User: What is the starting design, and how does it sit on its target?

Expert: It is a nanobody against an ASCH domain-containing protein from the Terrabacteria group.

Target: MIISERTAQFGWEDDDGRGMRIIRMIMDGSKTATCSPMFSYTEDELAEIYANKDQIVTVIDKDERPWCNIRMLDVFETPFGDPDPRLVSGEGAGEDAEKFRQDHRLEWKDWFEEQGYALTEQMMLVAEVFELVEVAE

Starting nanobody: QVQLVESGGGLVQAGGSLRLSCAASGYGVDIYRMGWYRQAPGKERELVAGISSSGTKTYYADSVKGRFTISRDNAKNTVYLQMNSLKPEDTAVYYCAARGPFPLALSYWGQGTQVTVSS

The predicted pose of the binder on its target:
């Protein structure tokens, strides 16, 4: 597998294997989208994220080990309170936008509390939709 | 853009100590998790120690636990690696790295600082 200079990292220290579970969902096709709070990026960082559209991105774990390549099909903005259906489905919530919101309230709770930010329905997300291209040998 | 500059490397005898510093500059650096990586000649780069953006969570590779301490001073935008009880196998180029908290965050790397531990 050719390693891209563009990467997506899943996992951090003490995550109870959550990062690796996400990577396996990407590799088995059950996860086809991801998102982040838009405010967590500078203008230059956001421009680089939009530049990922149509590019190969290498999925890496917390130790920077490569697992698979994905192709970014689209990069777009969507509000947390009314999320785009491609994001809801691609995150494994089917058509259930409330399940999508509750899953992310739990996933992001500690970070938002530590930083002093509120997760509101008006908060804008940057979302990426992708397809699996190749799994590392 | 985040810019990282390492300092504090050098030559030290086994059993000695060094303190590495990583000065970070750029917008919003206080939201980034930070880490120290090392790479010995002919080996892959490895994560040595990591610290959360607030400084409240830390990680250490098993090979350095009890000997190395990572810390950060967000008022100075600086991350430190205190390295005690140094061994020849700690000889490597040490890199500071920063990454945002979410999957598609960019990674930023310093140029590295050499640490050499003589027997």
């Amino acid at each position: 597998m050719i390693i891209s200079e563009r990467t997506a990292q899943f996992g951090w220290e003490d995550d109870d294997g959550r990062g690796m579970r996400i990577i396996r969902m990407i590799m088995d096709g059950s996860k086809t989208a991801t998102c982040s709070p838009m405010f967590s990026y500078t203008e230059d960082e956001l421009a680089e994220i939009y530049a990922n559209k149509d590019q190969i991105v290498t999925v890496i774990d917390k130790d920077e080990r490569p697992w698979c390549n994905i192709r970014m099909l689209d990069v777009f903005e969507t509000p947390f309170g009314d999320p785009d259906p491609r994001l809801v489905s691609g995150e494994g919530a089917g058509e259930d936008a409330e399940k999508f919101r509750q899953d992310h309230r739990l996933e992001w709770k500690d970070w938002f509390e530590e930083q002093g930010y509120a997760l509101t329905e008006q908060m804008m997300l940057v979302a990426e939709v992708f397809e699996l291209v190749e799994v590392a040998e | 853009q985040v810019q990282l500059v390492e300092s504090g490397g050098g030559l030290v005898q086994a059993g000695g100590s060094l303190r590495l510093s990583c000065a970070a500059s750029g917008y919003g650096v206080d939201i980034y998790r930070m880490g120290w990586y090392r790479q010995a000649p002919g080996k892959e780069r490895e994560l040595v120690a990591g610290i959360s953006s607030s400084g409240t969570k830390t990680y250490y590779a098993d090979s350095v636990k009890g000997r190395f301490t990572i810390s950060r001073d967000n008022a100075k935008n600086t991350v430190y690696l205190q390295m005690n009880s140094l061994k020849p196998e700690d000889t490597a180029v040490y890199y500071c790295a920063a990454r945002g908290p979410f999957p598609l965050a960019l990674s930023y790397w310093g140029q590295g600082t050499q640490v050499t531990v003589s027997s």

Residues are numbered sequentially along each chain, not by an antibody scheme. All structures and binding effects here are computed and would need testing by experiment.

The nanobody's CDR3 loop lies across target strands and helices, with Phe102 among the target's Ser36, Pro37, Ser40, Trp108 and Trp111. CDR1 reaches target Ser40, Thr42 and Glu45, while CDR2 meets target Glu114 and Gln115. Each step alters the parent sequence, meaning the best nanobody so far.

User: What happens with Ser52 to His and Arg99 to Tyr?

Expert: Ser52 grazes target Glu114, and Arg99 lies against target Gln9 and hydrogen-bonds to it. Predicted affinity is lower, and the variant has no reliable placement. Losing arginine's flexible hydrogen-bond donor may matter, but the two effects cannot be separated.

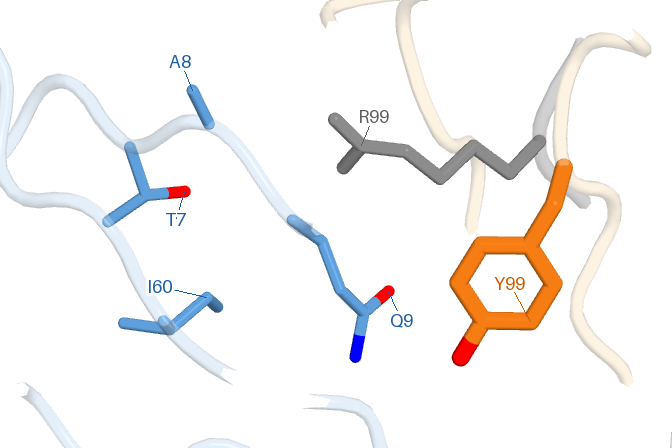
Arg99 to Tyr near target Thr7, Gln9 and Ile60, with the old side chain gray, the new one orange and target residues blue. The close-ups each come from a single predicted structure, whose polar contacts are dashed; the description keeps to bonds found in a majority of the models.

User: And Ser53 to Leu with Phe102 to Tyr?

Expert: Ser53 hydrogen-bonds to target Gln115, and Phe102 occupies its pocket by the target tryptophans. The pair is predicted to destabilize the complex, leaving the binding geometry uncertain. Leucine's side chain cannot hydrogen-bond, and tyrosine's hydroxyl may be hard to bury.

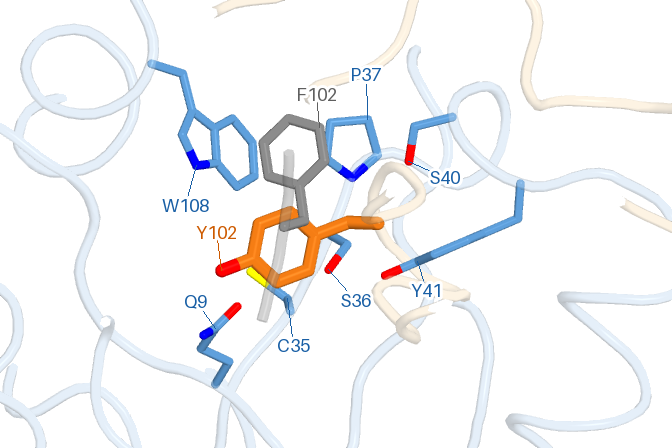
Phe102 to Tyr, overlaid on the parent's pose, near target Ser36, Pro37, Ser40 and Trp108.

User: What about Arg33 to Glu and Arg99 to Gln?

Expert: Arg33 rests on target Trp12, and Arg99 engages target Gln9. Predicted affinity is lower, with no dependable pose. Removing two positive charges and adding a negative one plausibly suits this acidic target poorly.

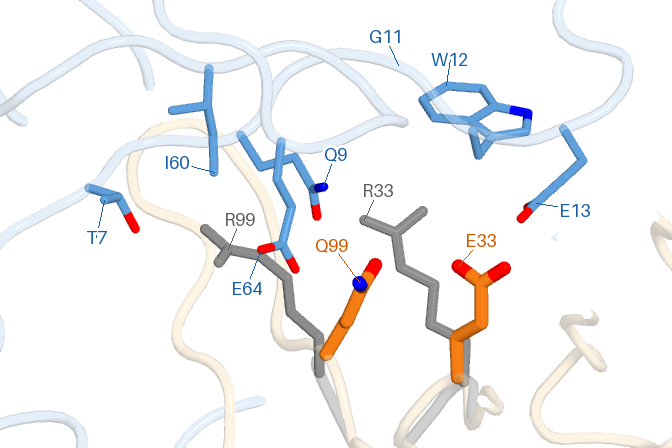
Arg33 to Glu and Arg99 to Gln, overlaid on the parent's pose, near target Gln9, Trp12 and Glu13.

User: How does Ile31 to Val with Phe102 to Met fare?

Expert: Both original residues touch target Ser40, with Phe102 also filling the pocket. This combination is predicted to destabilize the complex, and its contacts cannot be trusted. Valine is shorter and methionine lacks a flat ring, so either could loosen the fit.

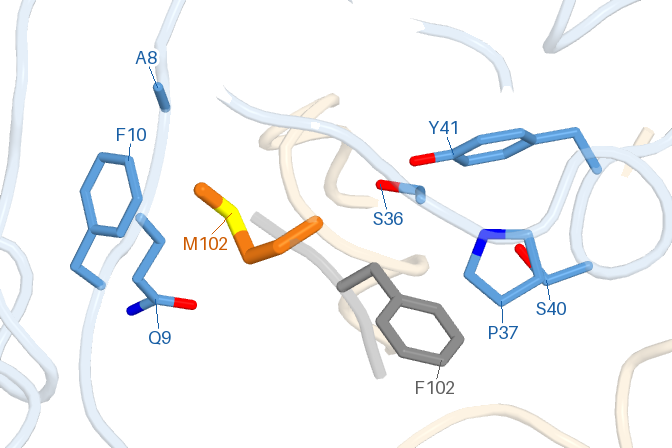
Phe102 to Met, overlaid on the parent's pose, near target Phe10, Ser36, Pro37 and Ser40.

User: What does Ile31 to Arg do alone?

Expert: Ile31 leans on target Ser40. Predicted affinity is essentially unchanged, so the parent sequence stays. The arginine hydrogen-bonds to that serine's backbone, but nanobody Thr56 loses its bond to target Glu114, perhaps cancelling the gain.

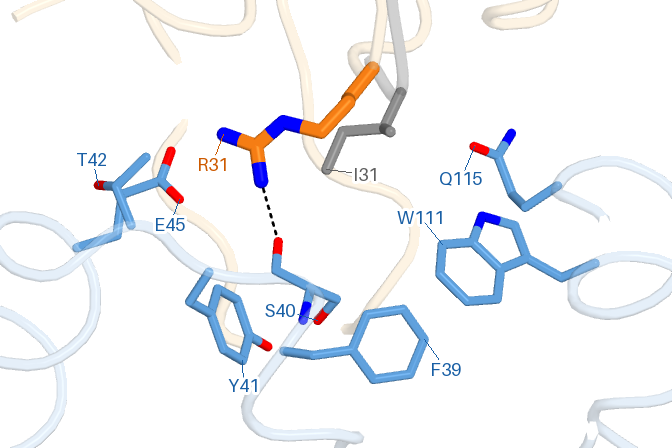
Ile31 to Arg near target Ser40, Thr42, Trp111 and Gln115.

User: And Arg33 to Lys with Phe102 to Tyr?

Expert: These positions contact target Trp12 and the pocket, respectively. Predicted affinity is lower, and no clear binding mode emerges. Lysine keeps the charge but lacks the flat guanidinium group that can stack on tryptophan, though the tyrosine could equally be responsible.

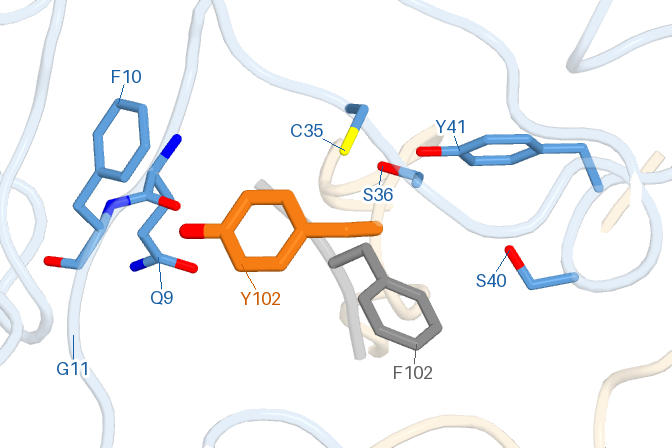
Phe102 to Tyr, overlaid on the parent's pose, near target Phe10, Ser36, Ser40 and Tyr41.

User: What about Ala105 to Leu and Tyr108 to Phe?

Expert: In CDR3, Ala105 brushes target Tyr41, and Tyr108 hydrogen-bonds to target Glu45. Together the replacements are predicted to destabilize the complex, with the pose left unresolved. Phenylalanine lacks the hydroxyl for that bond, and leucine may crowd the target.

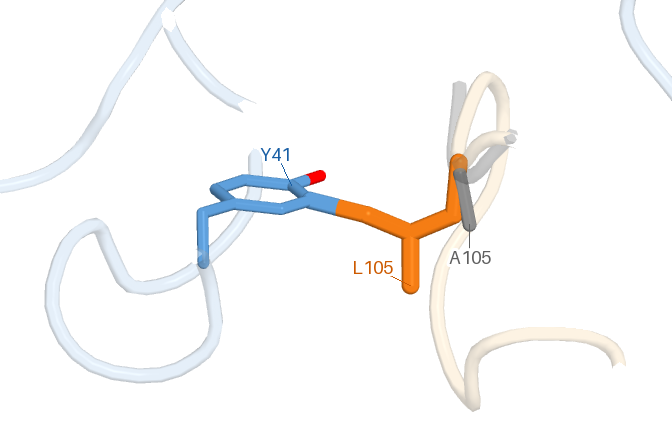
Ala105 to Leu beside target Tyr41.

User: What happens with just Arg33 to Ser?

Expert: The arginine lies against target Trp12. Predicted affinity is lower, and the nanobody cannot be placed with confidence. This step isolates position 33, suggesting that arginine's reach, flat end or charge helps hold the interface.

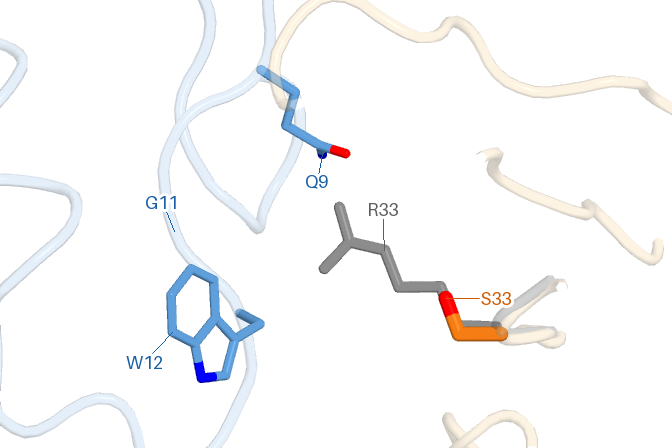
Arg33 to Ser, overlaid on the parent's pose, near target Gln9, Gly11 and Trp12.

User: And Ser107 to Glu?

Expert: Ser107, in CDR3, has no consistent target contact. The replacement is predicted to stabilize the complex, so it enters the parent sequence.

The glutamate sits near target Glu64, a like charge that should repel it. Elsewhere, nanobody Tyr27 gains a hydrogen bond to the target's Phe39 backbone and contact with its Tyr41, while Ile31 reaches target Trp111. Nanobody Tyr32, Glu44 and Leu104 lose their links to target Glu45, Arg65 and Thr34, respectively. The pose seems to shift, but the contacts do not clearly explain the gain.

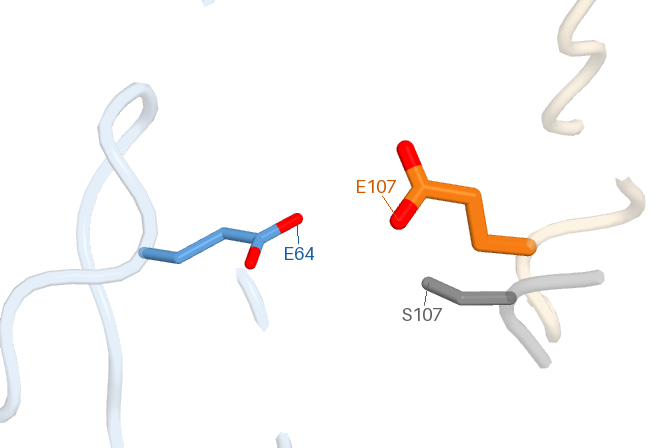
Ser107 to Glu beside target Glu64.

User: How about Ser52 to Ala with Gly100 to Lys?

Expert: Ser52 only skims target Glu114, and Gly100 has no regular partner. Predicted affinity is much lower, with no trustworthy pose. Glycine may allow a CDR3 shape or close fit that lysine prevents, although this step cannot assign the loss.

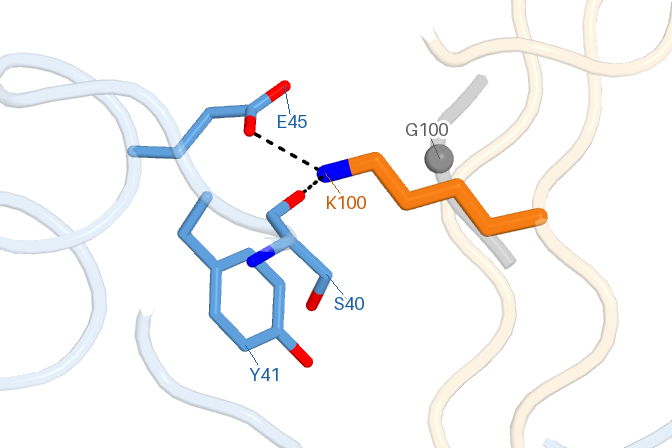
Gly100 to Lys near target Ser40, Tyr41 and Glu45.

User: What about Ile31 to Arg with Leu106 to Pro?

Expert: Ile31 now touches target Ser40, Trp111, Gln115 and Tyr117. Leu106 lies against target Glu45 and Glu48, with a backbone hydrogen bond to Glu45. Predicted affinity is much higher, and both replacements are carried forward.

Arg31 rests on target Gln115, and Pro106 on target Glu45. Nanobody Tyr32 regains its bond to Glu45, Arg33 returns to target Trp12, and framework Tyr37 bonds to the target's Lys62 backbone. Tyr27 loses its recent contacts, and Arg99 its bond to target Gln9. Proline may stiffen CDR3 in a useful shape. Arg31 alone was neutral, but in a different parent, so neither replacement can take sole credit.

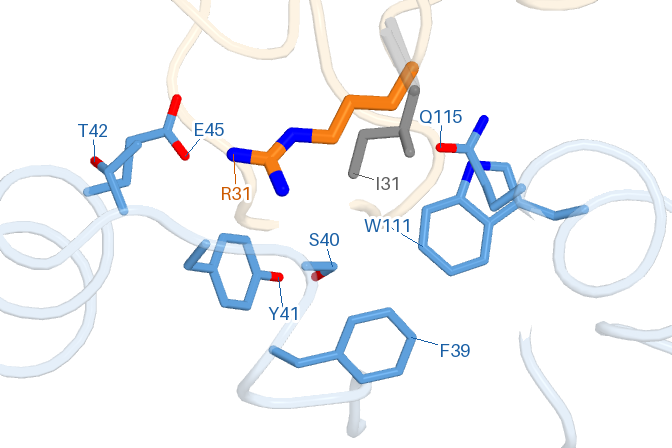
Ile31 to Arg near target Ser40, Thr42, Trp111 and Gln115.

User: And Tyr59 to Asp with Phe102 to Leu?

Expert: Tyr59, in CDR2, lies against target Glu13 and Lys62, while Phe102 still fills its pocket. The pair is predicted to destabilize the complex greatly, and no convincing arrangement remains. Both rings disappear: aspartate may repel Glu13, and leucine may underfill the pocket.

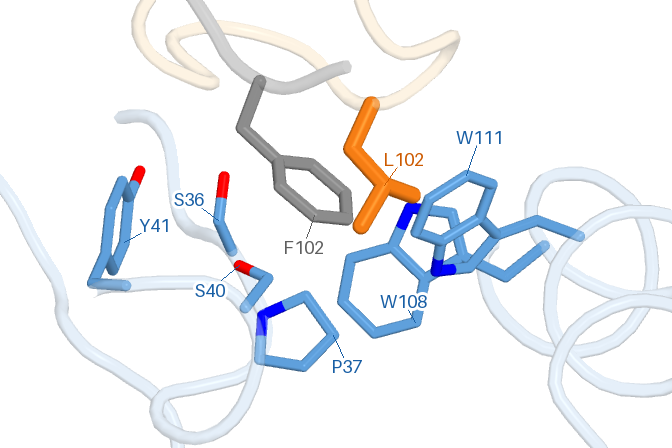
Phe102 to Leu near target Ser36, Pro37, Trp108 and Trp111.

User: What does Asp30 to Ser with Ser52 to Ala do?

Expert: Asp30, in CDR1, grazes target Gln115, and Ser52 lightly touches target Glu13 and Glu114. Predicted affinity is higher, so both join the parent sequence.

Neither new residue has a steady contact, but nanobody Arg31 now meets target Thr42. Removing a negative charge near an acidic surface may help, though neither replacement is isolated. Since Ala52 is tolerated here, Lys100 becomes the likelier cause of that earlier loss.

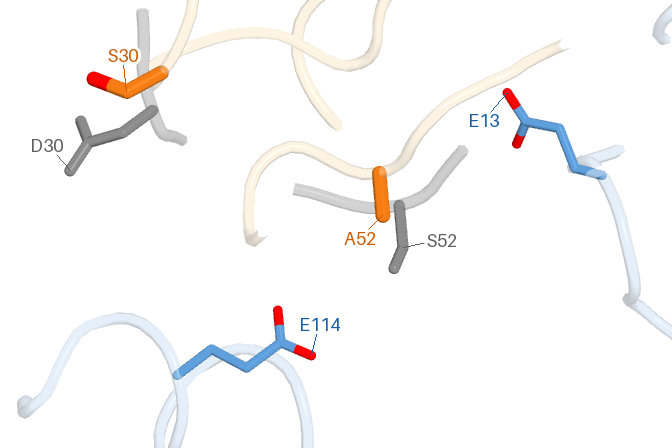
Asp30 to Ser and Ser52 to Ala, with target Glu13 and Glu114.

User: What about Thr56 to Ser and Tyr59 to His?

Expert: Thr56 has no persistent contact by now, while Tyr59 spans target Glu13 and Lys62. This step is predicted to destabilize the complex.

Ser56 finds no partner, and His59 keeps only Glu13. Nanobody Tyr37 loses target Lys62 and Asp63, and Arg31 loses target Thr42. The smaller ring may support this edge less well, although Ser56 could contribute.

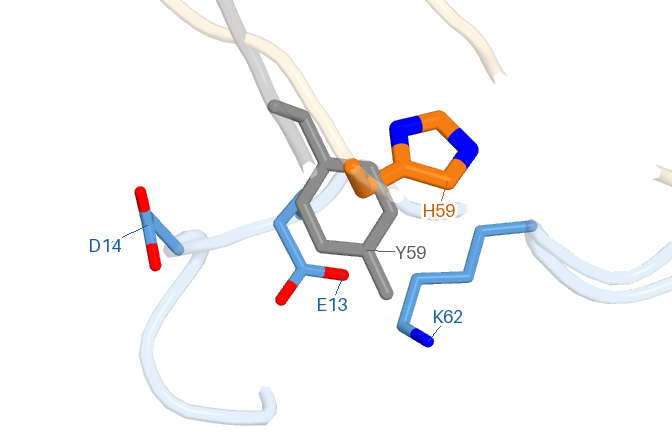
Tyr59 to His near target Glu13, Asp14 and Lys62.

User: And Arg33 to Ser with Phe102 to Tyr?

Expert: Arg33 now hydrogen-bonds to target Gln9 as well as resting on Trp12, and Phe102 holds the pocket. Predicted affinity is much lower, with no credible pose. Ser33 was already unfavorable alone, so tyrosine's share is unknown.

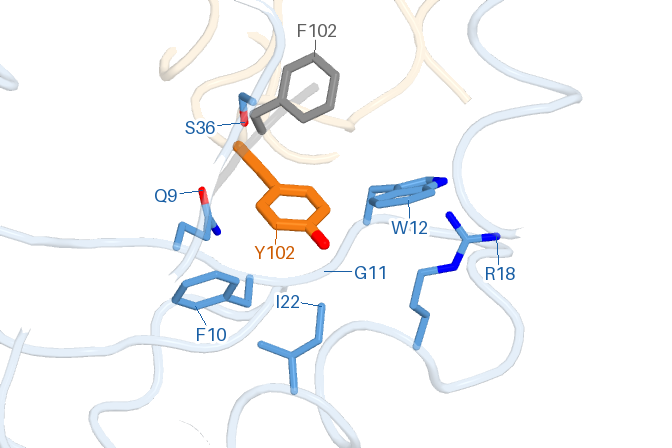
Phe102 to Tyr near target Gln9, Phe10, Trp12 and Ser36.

User: Which design comes out best overall?

Expert: The one carrying Asp30 to Ser, Ile31 to Arg, Ser52 to Ala, Leu106 to Pro and Ser107 to Glu. Its predicted affinity is much higher than the starting design's, and its interface is modelled with confidence.

Final nanobody: QVQLVESGGGLVQAGGSLRLSCAASGYGVSRYRMGWYRQAPGKERELVAGIASSGTKTYYADSVKGRFTISRDNAKNTVYLQMNSLKPEDTAVYYCAARGPFPLAPEYWGQGTQVTVSS

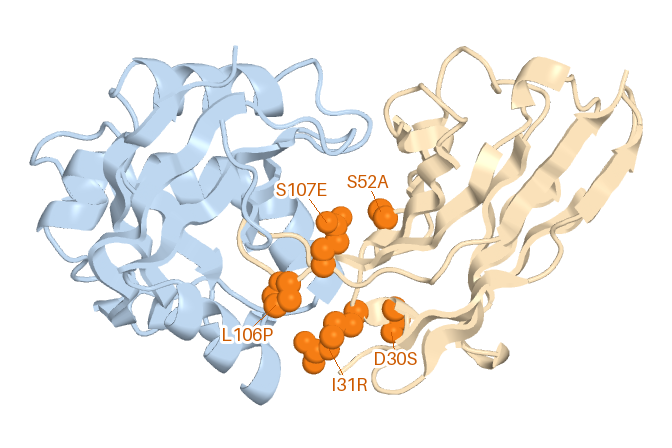
The final complex, with the target pale blue, the nanobody pale orange and side chains that differ from the start as orange spheres.

User: What does this target want from a binder?

Expert: The predictions favor a hydrophobic CDR3 core: Phe102 in the pocket by target Trp108 and Trp111, Pro101 against Trp111, Pro103 pairing backbones with target Gln9, and Leu104 by target Ala8 and Met72. Every variant replacing Phe102 has lower predicted affinity, though each also carries another replacement.

Around that core, they favor long, positive side chains: Arg33 on target Trp12 and Gln9, and Arg99 by target Thr7 and Gln9. Tyrosines suit the polar rim, with Tyr32 and Tyr108 bonding to target Glu45, and Tyr37 and Tyr59 meeting target Lys62. Arg31 with Pro106 is favored as a pair, as is Ser30 with Ala52, and Glu107 helps for unclear reasons.

They argue most directly against shortening Arg33 to serine. From paired replacements, they also caution against altering Phe102 or Arg99, shrinking Tyr59, removing Tyr108's hydroxyl, or adding bulk at Gly100 or Ala105.